# Reshaping a minibinder against a bacterial AMP-binding protein

The target was a bacterial AMP-binding protein.

Target sequence: MRSTTSGRPFRGIEVQIRDFESGDVVPVWERGEIWCRGFNVFEGYYKDPVKTAECFDDEGWFNTGDIGRMDADGRVGYLGRVKDMLKVGGENVAAVEIESYLQTHEAVAIAQVVGIPDERYVEVPAAFVELMPGAEVAEGELISYCKGQIASFKVPRYVRFVQEWPISATKIQKFRLQEQLCTELDLT

Starting minibinder: SPEKAKERAKRFLRRMEKIVDKLEKLDESDDEERASLIFRLRSQARPVLYRLGEQHLAEILYARFAFQAFQDGELSREQFREVISEILEVVEEQ

Predicted complex (target, then binder):
């Protein structure tokens, strides 16, 4: 990677997509973990050299914990995490795609999408939504908001509003949302 | 558009700074509020990352790593803001 021209040693942020097991950089178009490198200031502010070595590999790369794919021009697409992929009628669907679209709606503060078992499609998407303060929207309106705007198999089959999220520490427990809806739908 | 992607990235980075400010004001006994703030920030980050596509993705992922370092006590609030300020410059230059 080349140096900067304005007296700074490095500029920008470099990205690699690495294989989950080997850690080798994968060919373009193949999925892998997103690793990043850059920013001398950030690396220089880490207080503990031992923890710095634990967070970065020998060449200064860190694992973001997310999945991505790089194209031939070096552009990287974000694919979320493996456990957030749904299989809807044989199609792989990233929950983040549906969550992202729902969050374009003015009334939606947070959307969390899970898969719900379905006899026909294996899984169908279900969206759990926290509304903006004071906002009002019917569940069916959010389903209609998605129709014709995203692929039909990605349109949530179910929408439910949430006021309290099932959080352990700082992480949402999506399986609890699945259990709640499965119980409601008598699928257990 | 490139301009909308830049605006989204900057808005998210500034929101992240505000959340760090709030986290610094919390008492050690405010575990529920701390967890809620972090969850909300993380839940809002994923749609931003998805909508950015290839534009500014690395910058936002780097900011998330800095936020984790702040949570882990490896960066002070001031150090975190310096990292975000540099990332904002990179985003602006693109």
């Amino acid at each position: 990677m080349r140096s900067t021209t304005s007296g700074r040693p490095f500029r920008g942020i470099e990205v690699q997509i690495r294989d989950f097991e080997s850690g080798d950089v994968v060919p373009v178009w193949e999925r892998g973990e997103i690793w990043c490198r850059g920013f001398n200031v950030f690396e220089g502010y880490y207080k503990d050299p031992v923890k710095t070595a634990e967070c970065f590999d020998d060449e200064g790369w860190f694992n973001t914990g997310d999945i991505g794919r790089m194209d031939a021009d070096g552009r990287v697409g974000y694919l979320g995490r493996v456990k957030d992929m749904l299989k809807v009628g044989g199609e792989n669907v990233a929950a983040v795609e549906i969550e992202s679209y729902l969050q374009t709606h003015e009334a939606v503060a947070i959307a969390q999408v899970v898969g719900i078992p379905d006899e026909r499609y294996v899984e169908v998407p279900a969206a759990f939504v926290e509304l903006m303060p004071g906002a009002e929207v019917a569940e069916g309106e959010l389903i209609s908001y998605c129709k014709g705007q995203i692929a039909s198999f990605k349109v949530p089959r179910y929408v439910r509003f949430v006021q309290e999220w099932p959080i352990s520490a700082t992480k949402i427990q999506k399986f609890r949302l699945q259990e709640q809806l499965c119980t409601e739908l008598d699928l257990t | 558009s490139p301009e909308k992607a830049k605006e989204r990235a900057k808005r998210f980075l500034r929101r992240m700074e505000k959340i760090v400010d709030k986290l610094e004001k919390l008492d050690e006994s405010d575990d529920e509020e701390r967890a809620s703030l972090i969850f909300r920030l993380r839940s809002q980050a994923r749609p931003v990352l998805y909508r950015l596509g290839e534009q500014h993705l690395a910058e936002i992922l780097y900011a998330r790593f800095a936020f984790q370092a702040f949570q882990d006590g490896e960066l002070s609030r001031e150090q975190f803001r310096e990292v975000i300020s540099e990332i904002l410059e990179v985003v602006e230059e693109q």

All structures and changes in binding described here were predicted by computation, and none was confirmed by measurement.

## Helix 3 and the flanking contacts

After A58L+E74K, the predicted affinity for the target was about the same. In helix 3, the larger Leu58 met the target's Val15 instead of Ile13. Loop residue Glu74 had lain against the target's Tyr46 and Lys51, close to the like charge of Asp48, while Lys74 touched Tyr45. The binder also moved and lost some helix 3 contacts, perhaps cancelling any relief from repulsion. The starting design remained the running best.

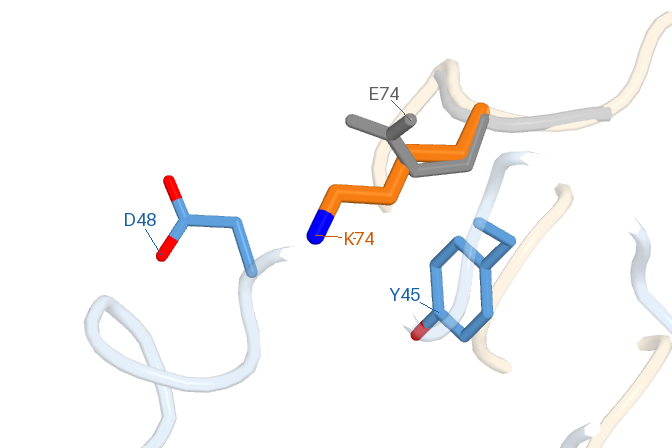
E74K near the target's Tyr45 and Asp48, with the old binder overlaid on the new pose, the old side chain gray, the new one orange and target residues blue. Dashes in these pictures mark polar contacts in a single prediction; the description keeps to bonds found in a majority of the models.

Against the target, the L49N+E54R+E93L variant was predicted to perform on par with the running best. Asn49, in helix 2, kept leucine's contact with the target's Tyr78. Loop residue 54 stayed against the target's Arg75 and, as arginine, added a salt bridge to Asp71. Leu93, in helix 4, gave up the bridge to the target's Arg11. One ion pair may have offset the other, and the variant was set aside.

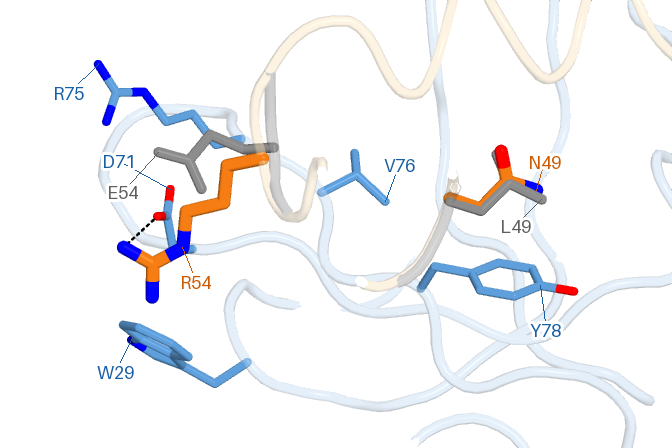
E54R and L49N with the target's Asp71, Arg75 and Tyr78.

The E82Y variant, set against the running best, was an equivalent binder in the prediction. Glu82 in helix 4 had hydrogen-bonded to the target's Tyr45, whereas tyrosine found no lasting partner. That bond appeared dispensable, but the replacement was not kept.

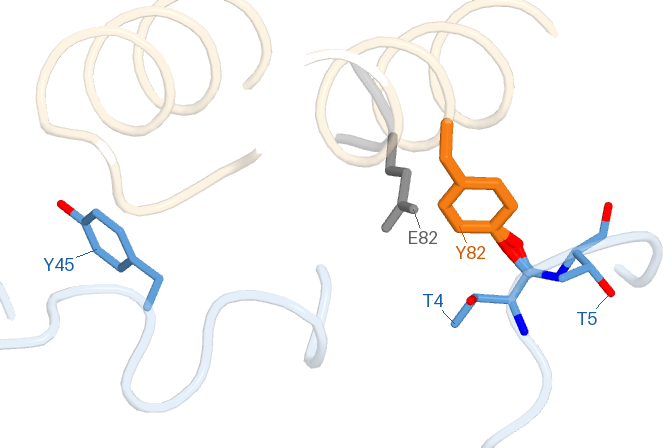
E82Y beside the target's Thr4, Thr5 and Tyr45.

## Along helix 2

After R40V, the predicted affinity was lower. Arg40 had rested on the target's Ile110 and formed a salt bridge with Glu130, work suited to a long chain with a charged tip. Valine has neither the reach nor the charge, a plausible cause, although this complex could not be modelled reliably enough to read its contacts. Arg40 stayed.

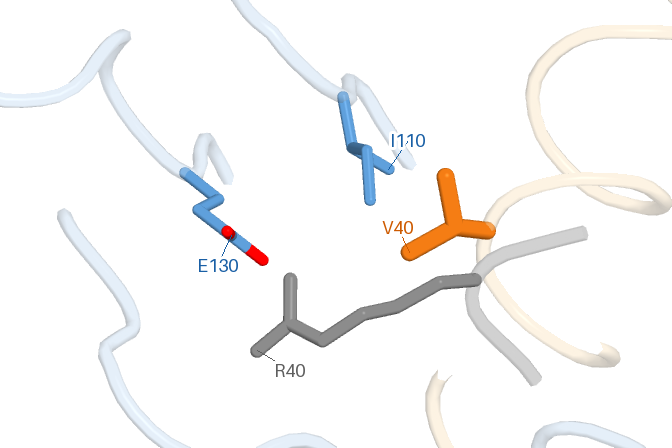
R40V with the target's Ile110 and Glu130.

The R15F+L49M+Y50F variant was predicted to perform better than the running best, and took its place. Position 15, in helix 1, had no consistent contact with the target as either residue. Met49 still lay against the target's Tyr78, and Phe50 covered Val96, Glu97 and Ser100 as tyrosine had, suggesting that the hydroxyl was unnecessary. Elsewhere, the binder's Arg42, Gln44 and Arg64 gained hydrogen bonds to the target backbone, while Ser43 lost its bond to the target's Gln112. No single replacement could be credited.

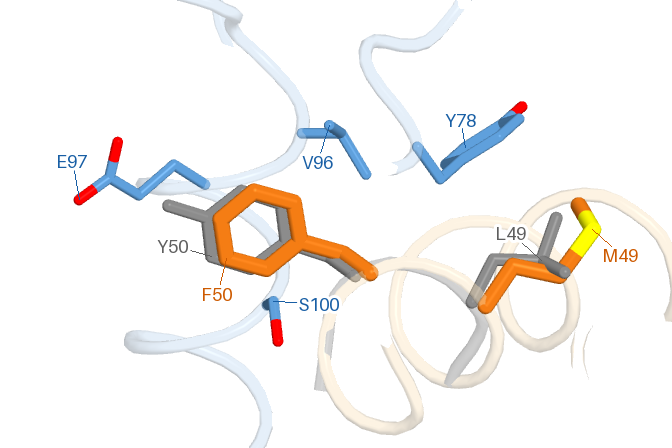
Y50F and L49M against the target's Tyr78, Val96, Glu97 and Ser100.

Set against this new running best, the A35L variant was an equivalent binder in the model. Both alanine and leucine touched the target's Thr170, so the extra bulk found no new partner. Ala35 was retained.

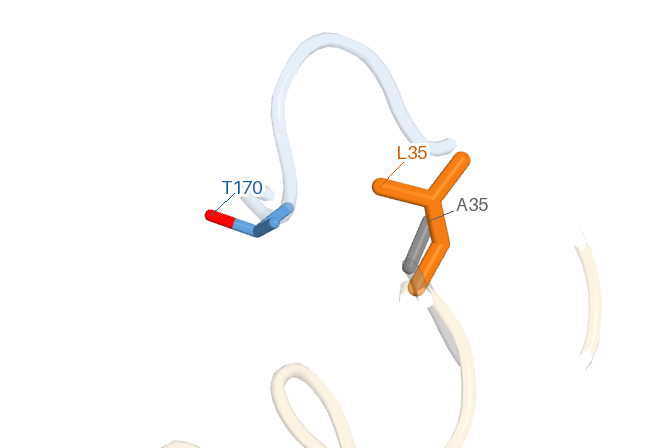
A35L next to the target's Thr170.

## Helices 3 and 4

After L57R+A66I+E93M, the computed affinity was far lower. Leu57 had lain across the target's Val76 and Tyr78, but arginine kept only Val76. Residue 66 moved from the target's Phe42 to Val41, and residue 93 merely grazed the target before and after. The binder changed position, and its Ala58, Leu61 and Tyr62 each lost contacts. A charge on a hydrophobic patch or extra bulk at 66 may have unseated helix 3, though the effects could not be separated. All three replacements were dropped.

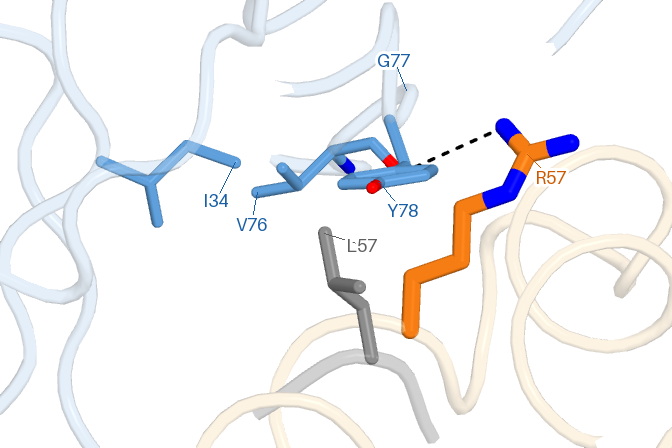
L57R among the target's Ile34, Val76, Gly77 and Tyr78.

The E86W variant was expected to perform on par with the running best. In helix 4, Glu86 had formed a salt bridge with the target's Arg11, and tryptophan instead spread over Arg11, Ile13 and Val41. Trading an ion pair for hydrophobic contact seemed an even exchange, so Glu86 stayed.

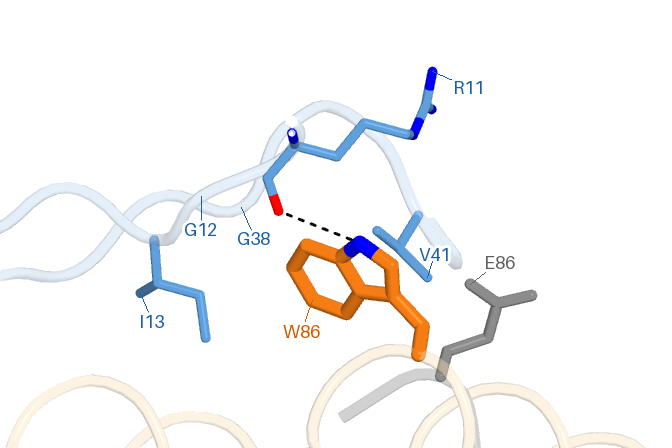
E86W with the target's Arg11, Ile13 and Val41.

## Helix 1

The R8T variant was a stronger predicted binder and became the running best. Neither arginine nor threonine at this helix 1 position engaged the target consistently, and the binder's Tyr62, Arg64 and Phe65 actually lost contacts. The interface contacts did not explain the gain.

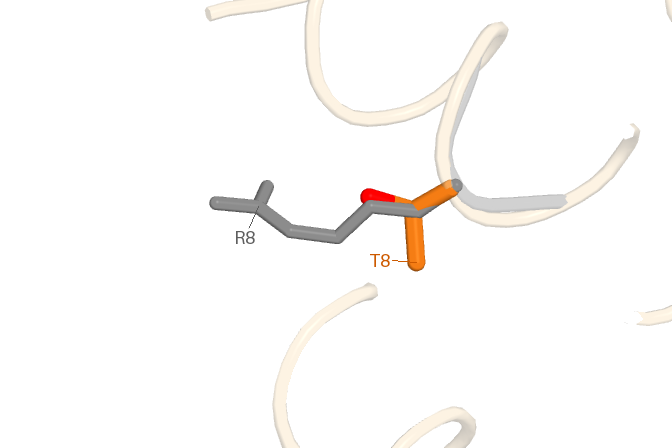
R8T with the old binder overlaid on the new pose and no target residue near enough to draw.

## Around the target's Val76, Tyr78 and Phe42

After L57V, the predicted affinity was higher, and the variant became the running best. Leucine had touched the target's Val76, Gly77 and Tyr78, while valine touched only Val76. Arginine had also been confined to Val76 in the earlier combination, so shedding contacts was unlikely to be the benefit in itself. A compact, uncharged side chain may simply have fitted more comfortably against this strand.

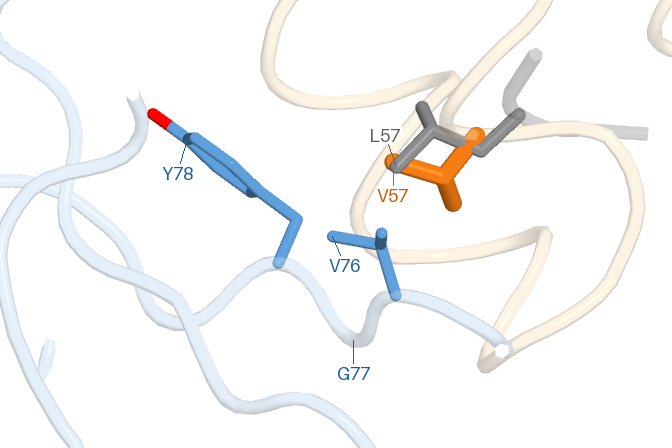
L57V beside the target's Val76, Gly77 and Tyr78.

Against the target, the Y62F+F65L+Q79M variant was modelled as on par with the running best. Residue 62 of helix 3 kept the target's Ile13 and Gly38 and added Phe10 and Phe42. Leu65 stayed on the target's Phe42 and Phe62, exchanging Phe56 for Cys36. Position 79 had no regular partner either way. This aromatic-rich patch seemed to accept more than one hydrophobic arrangement, and nothing was carried forward.

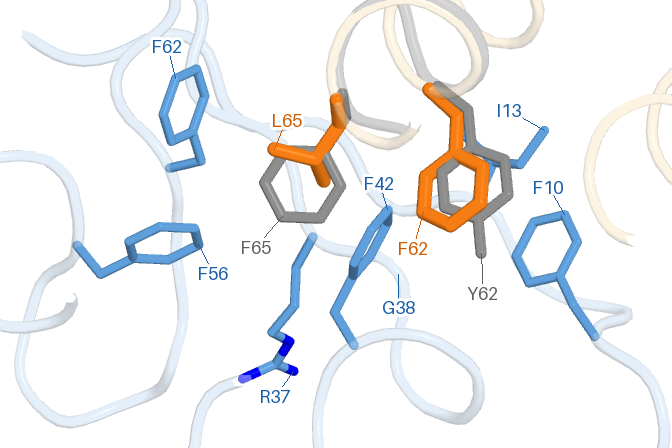
Y62F and F65L with the target's Phe10, Ile13, Phe42, Phe56 and Phe62.

The E54P variant, compared with the running best, was an equivalent binder by prediction. Glutamate had touched the target's Arg75 and Gly77, and proline kept Arg75. The loop apparently needed no negative charge here and tolerated a rigid residue, but Glu54 was left in place.

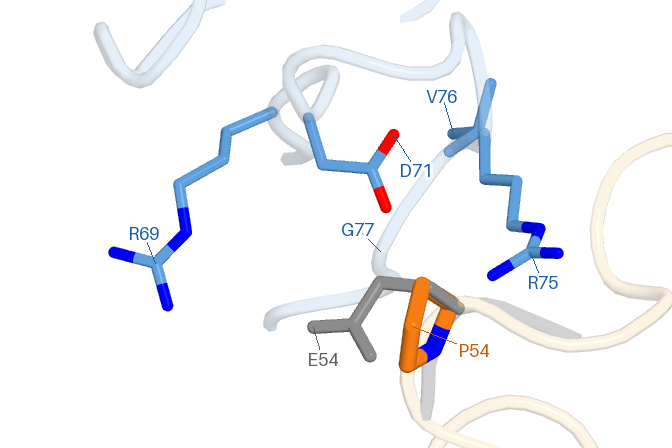
E54P near the target's Asp71, Arg75 and Gly77.

After M49F+R64E, the modelled affinity was far lower, and both replacements were discarded. Phe49 touched the target's Tyr78 just as methionine had. In helix 3, however, Arg64 had formed a salt bridge with the target's Asp66, and Glu64 put a negative charge beside that same acid. Turning attraction into repulsion was the likelier cause, although a poor fit of the phenylalanine ring could not be excluded.

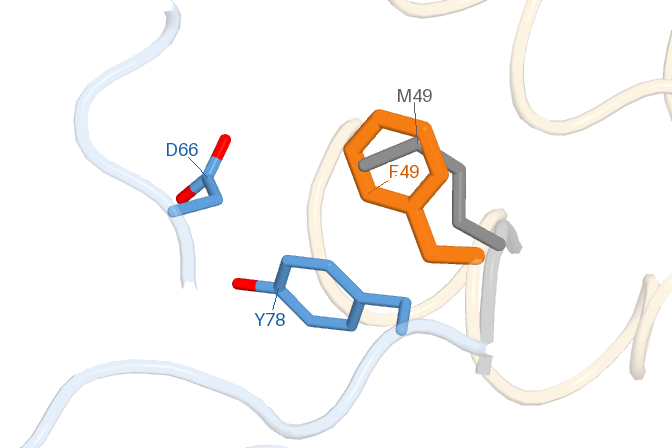
M49F with the target's Asp66 and Tyr78.

## The edges of the interface

The A35K+E93F variant was predicted to perform on par with the running best. Ala35 had only brushed the target's Ile167, Ala169 and Thr170, and lysine settled against Ala169. Residue 93 had no persistent contact in either form. Both positions looked peripheral, and neither replacement was kept.

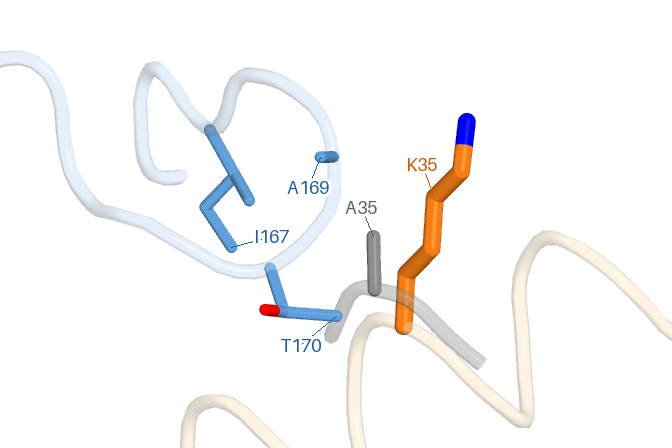
A35K beside the target's Ile167, Ala169 and Thr170.

The Y62M+F65L+E74K variant, set against the running best, was again a computed equivalent. Met62 kept the target's Ile13 and exchanged Gly38 for Phe10. Leu65 held the target's Phe42 and Phe62 and traded Phe56 for Arg37, while residue 74 made only glancing contacts before and after. Hydrophobic side chains without rings thus seemed adequate at 62 and 65, but the running best stood.

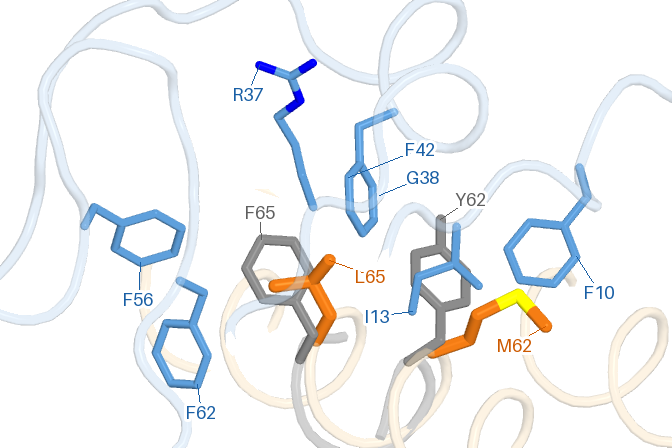
F65L and Y62M among the target's Phe10, Ile13, Phe42, Phe56 and Phe62.

## Helix 2, from the target's Trp165 to Ser100

After F39D, the predicted affinity was far lower. The binder's Phe39 had nestled among the target's Ile110, Gln112, Trp165, Ile167 and Ile172. Aspartate kept Ile167 and Ile172, reached Thr170 and hydrogen-bonded to the Ile172 backbone, but lost the rest. The binder's Arg46 also lost its salt bridge to the target's Asp66. A new hydrogen bond probably could not repay the cost of putting a small, charged group in a largely hydrophobic pocket. Phe39 stayed.

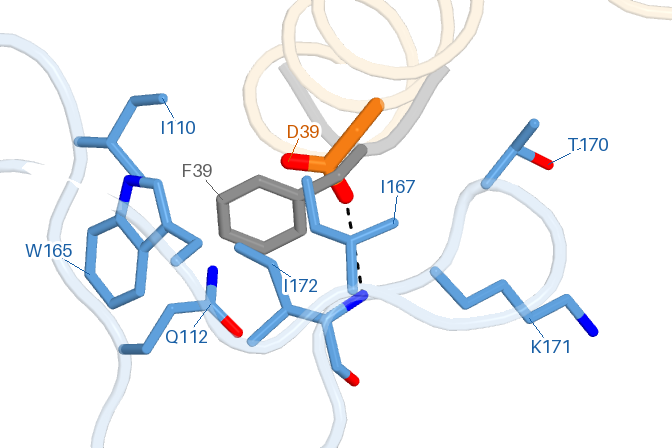
F39D with the target's Ile110, Gln112, Trp165, Ile167 and Ile172.

The R42E+P47V variant was predicted to outperform the running best, and replaced it. Arg42 had hydrogen-bonded to the backbone and side chain of the target's Thr170, while Glu42 had no stable partner. Pro47 had touched the target's Val96, Ser100 and Gln103, and valine kept only Ser100. Nearby, the binder's Ser43 regained its hydrogen bond to the target's Gln112, and Arg51 gained one to Ser100, though other helix 2 contacts were lost. Proline lacks the backbone NH that a helix uses for hydrogen bonding, so removing it may have let helix 2 settle better. Neither replacement was tested alone.

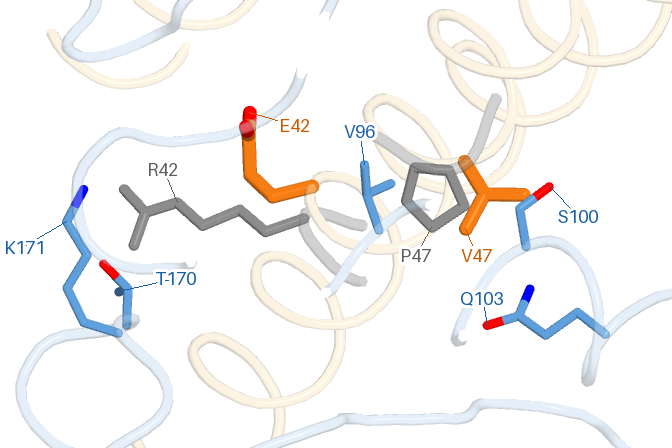
P47V and R42E with the target's Val96, Ser100, Gln103 and Thr170.

The I38V+S43H+E54P variant was predicted to be an equivalent binder to the running best. Val38 kept isoleucine's contact with the target's Thr170. His43 preserved serine's hydrogen bond to the target's Gln112, added bonds to Gln103 and the Ala111 backbone, and touched Glu99. Pro54 kept the target's Arg75 but lost Val76. The richer polar network brought no net gain, perhaps because those groups had to give up bonds to water, and the variant was not adopted.

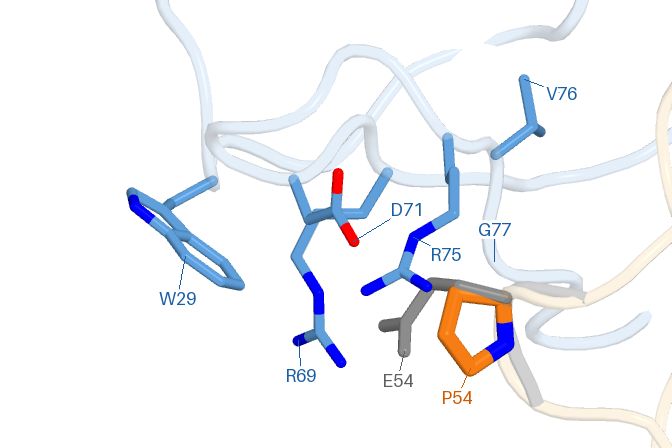
E54P with the target's Asp71, Arg75 and Val76.

## The whole interface

The best design overall carried R8T+R15F+R42E+P47V+L49M+Y50F+L57V. It was predicted to bind far better than the starting design, with a confidently modelled interface.

Final minibinder: SPEKAKETAKRFLRFMEKIVDKLEKLDESDDEERASLIFRLESQARVVMFRLGEQHVAEILYARFAFQAFQDGELSREQFREVISEILEVVEEQ

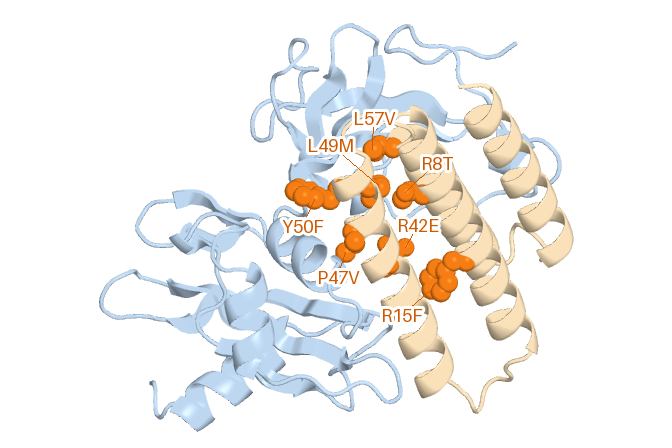
The final complex, with the target pale blue, the binder pale orange and side chains that differ from the start as orange spheres.

The predictions favored an interface carried by helices 2 and 3. Its clearest requirements were a large hydrophobic side chain at binder position 39, in the pocket around the target's Ile110 and Trp165, and an arginine at 40 reaching the target's Glu130. They also favored Arg64 opposite the target's Asp66, although that evidence came from a paired replacement.

Around these anchors, the predictions favored a compact valine at 57 against the target's Val76. Met49 on the target's Tyr78, Phe50 over Val96 and Glu97, and Val47 beside Ser100 were supported only as parts of combinations. Binder positions 62 and 65 accepted either aromatic or aliphatic hydrophobic side chains against the target's phenylalanine-rich patch, while 35, 54, 74, 82 and 86 tolerated the replacements tried.

The predictions argued against an acid at binder position 39 or 64, against shortening Arg40 to valine, and against combining a charge at 57 with extra bulk at 66. They favored well-matched anchors over simply adding contacts.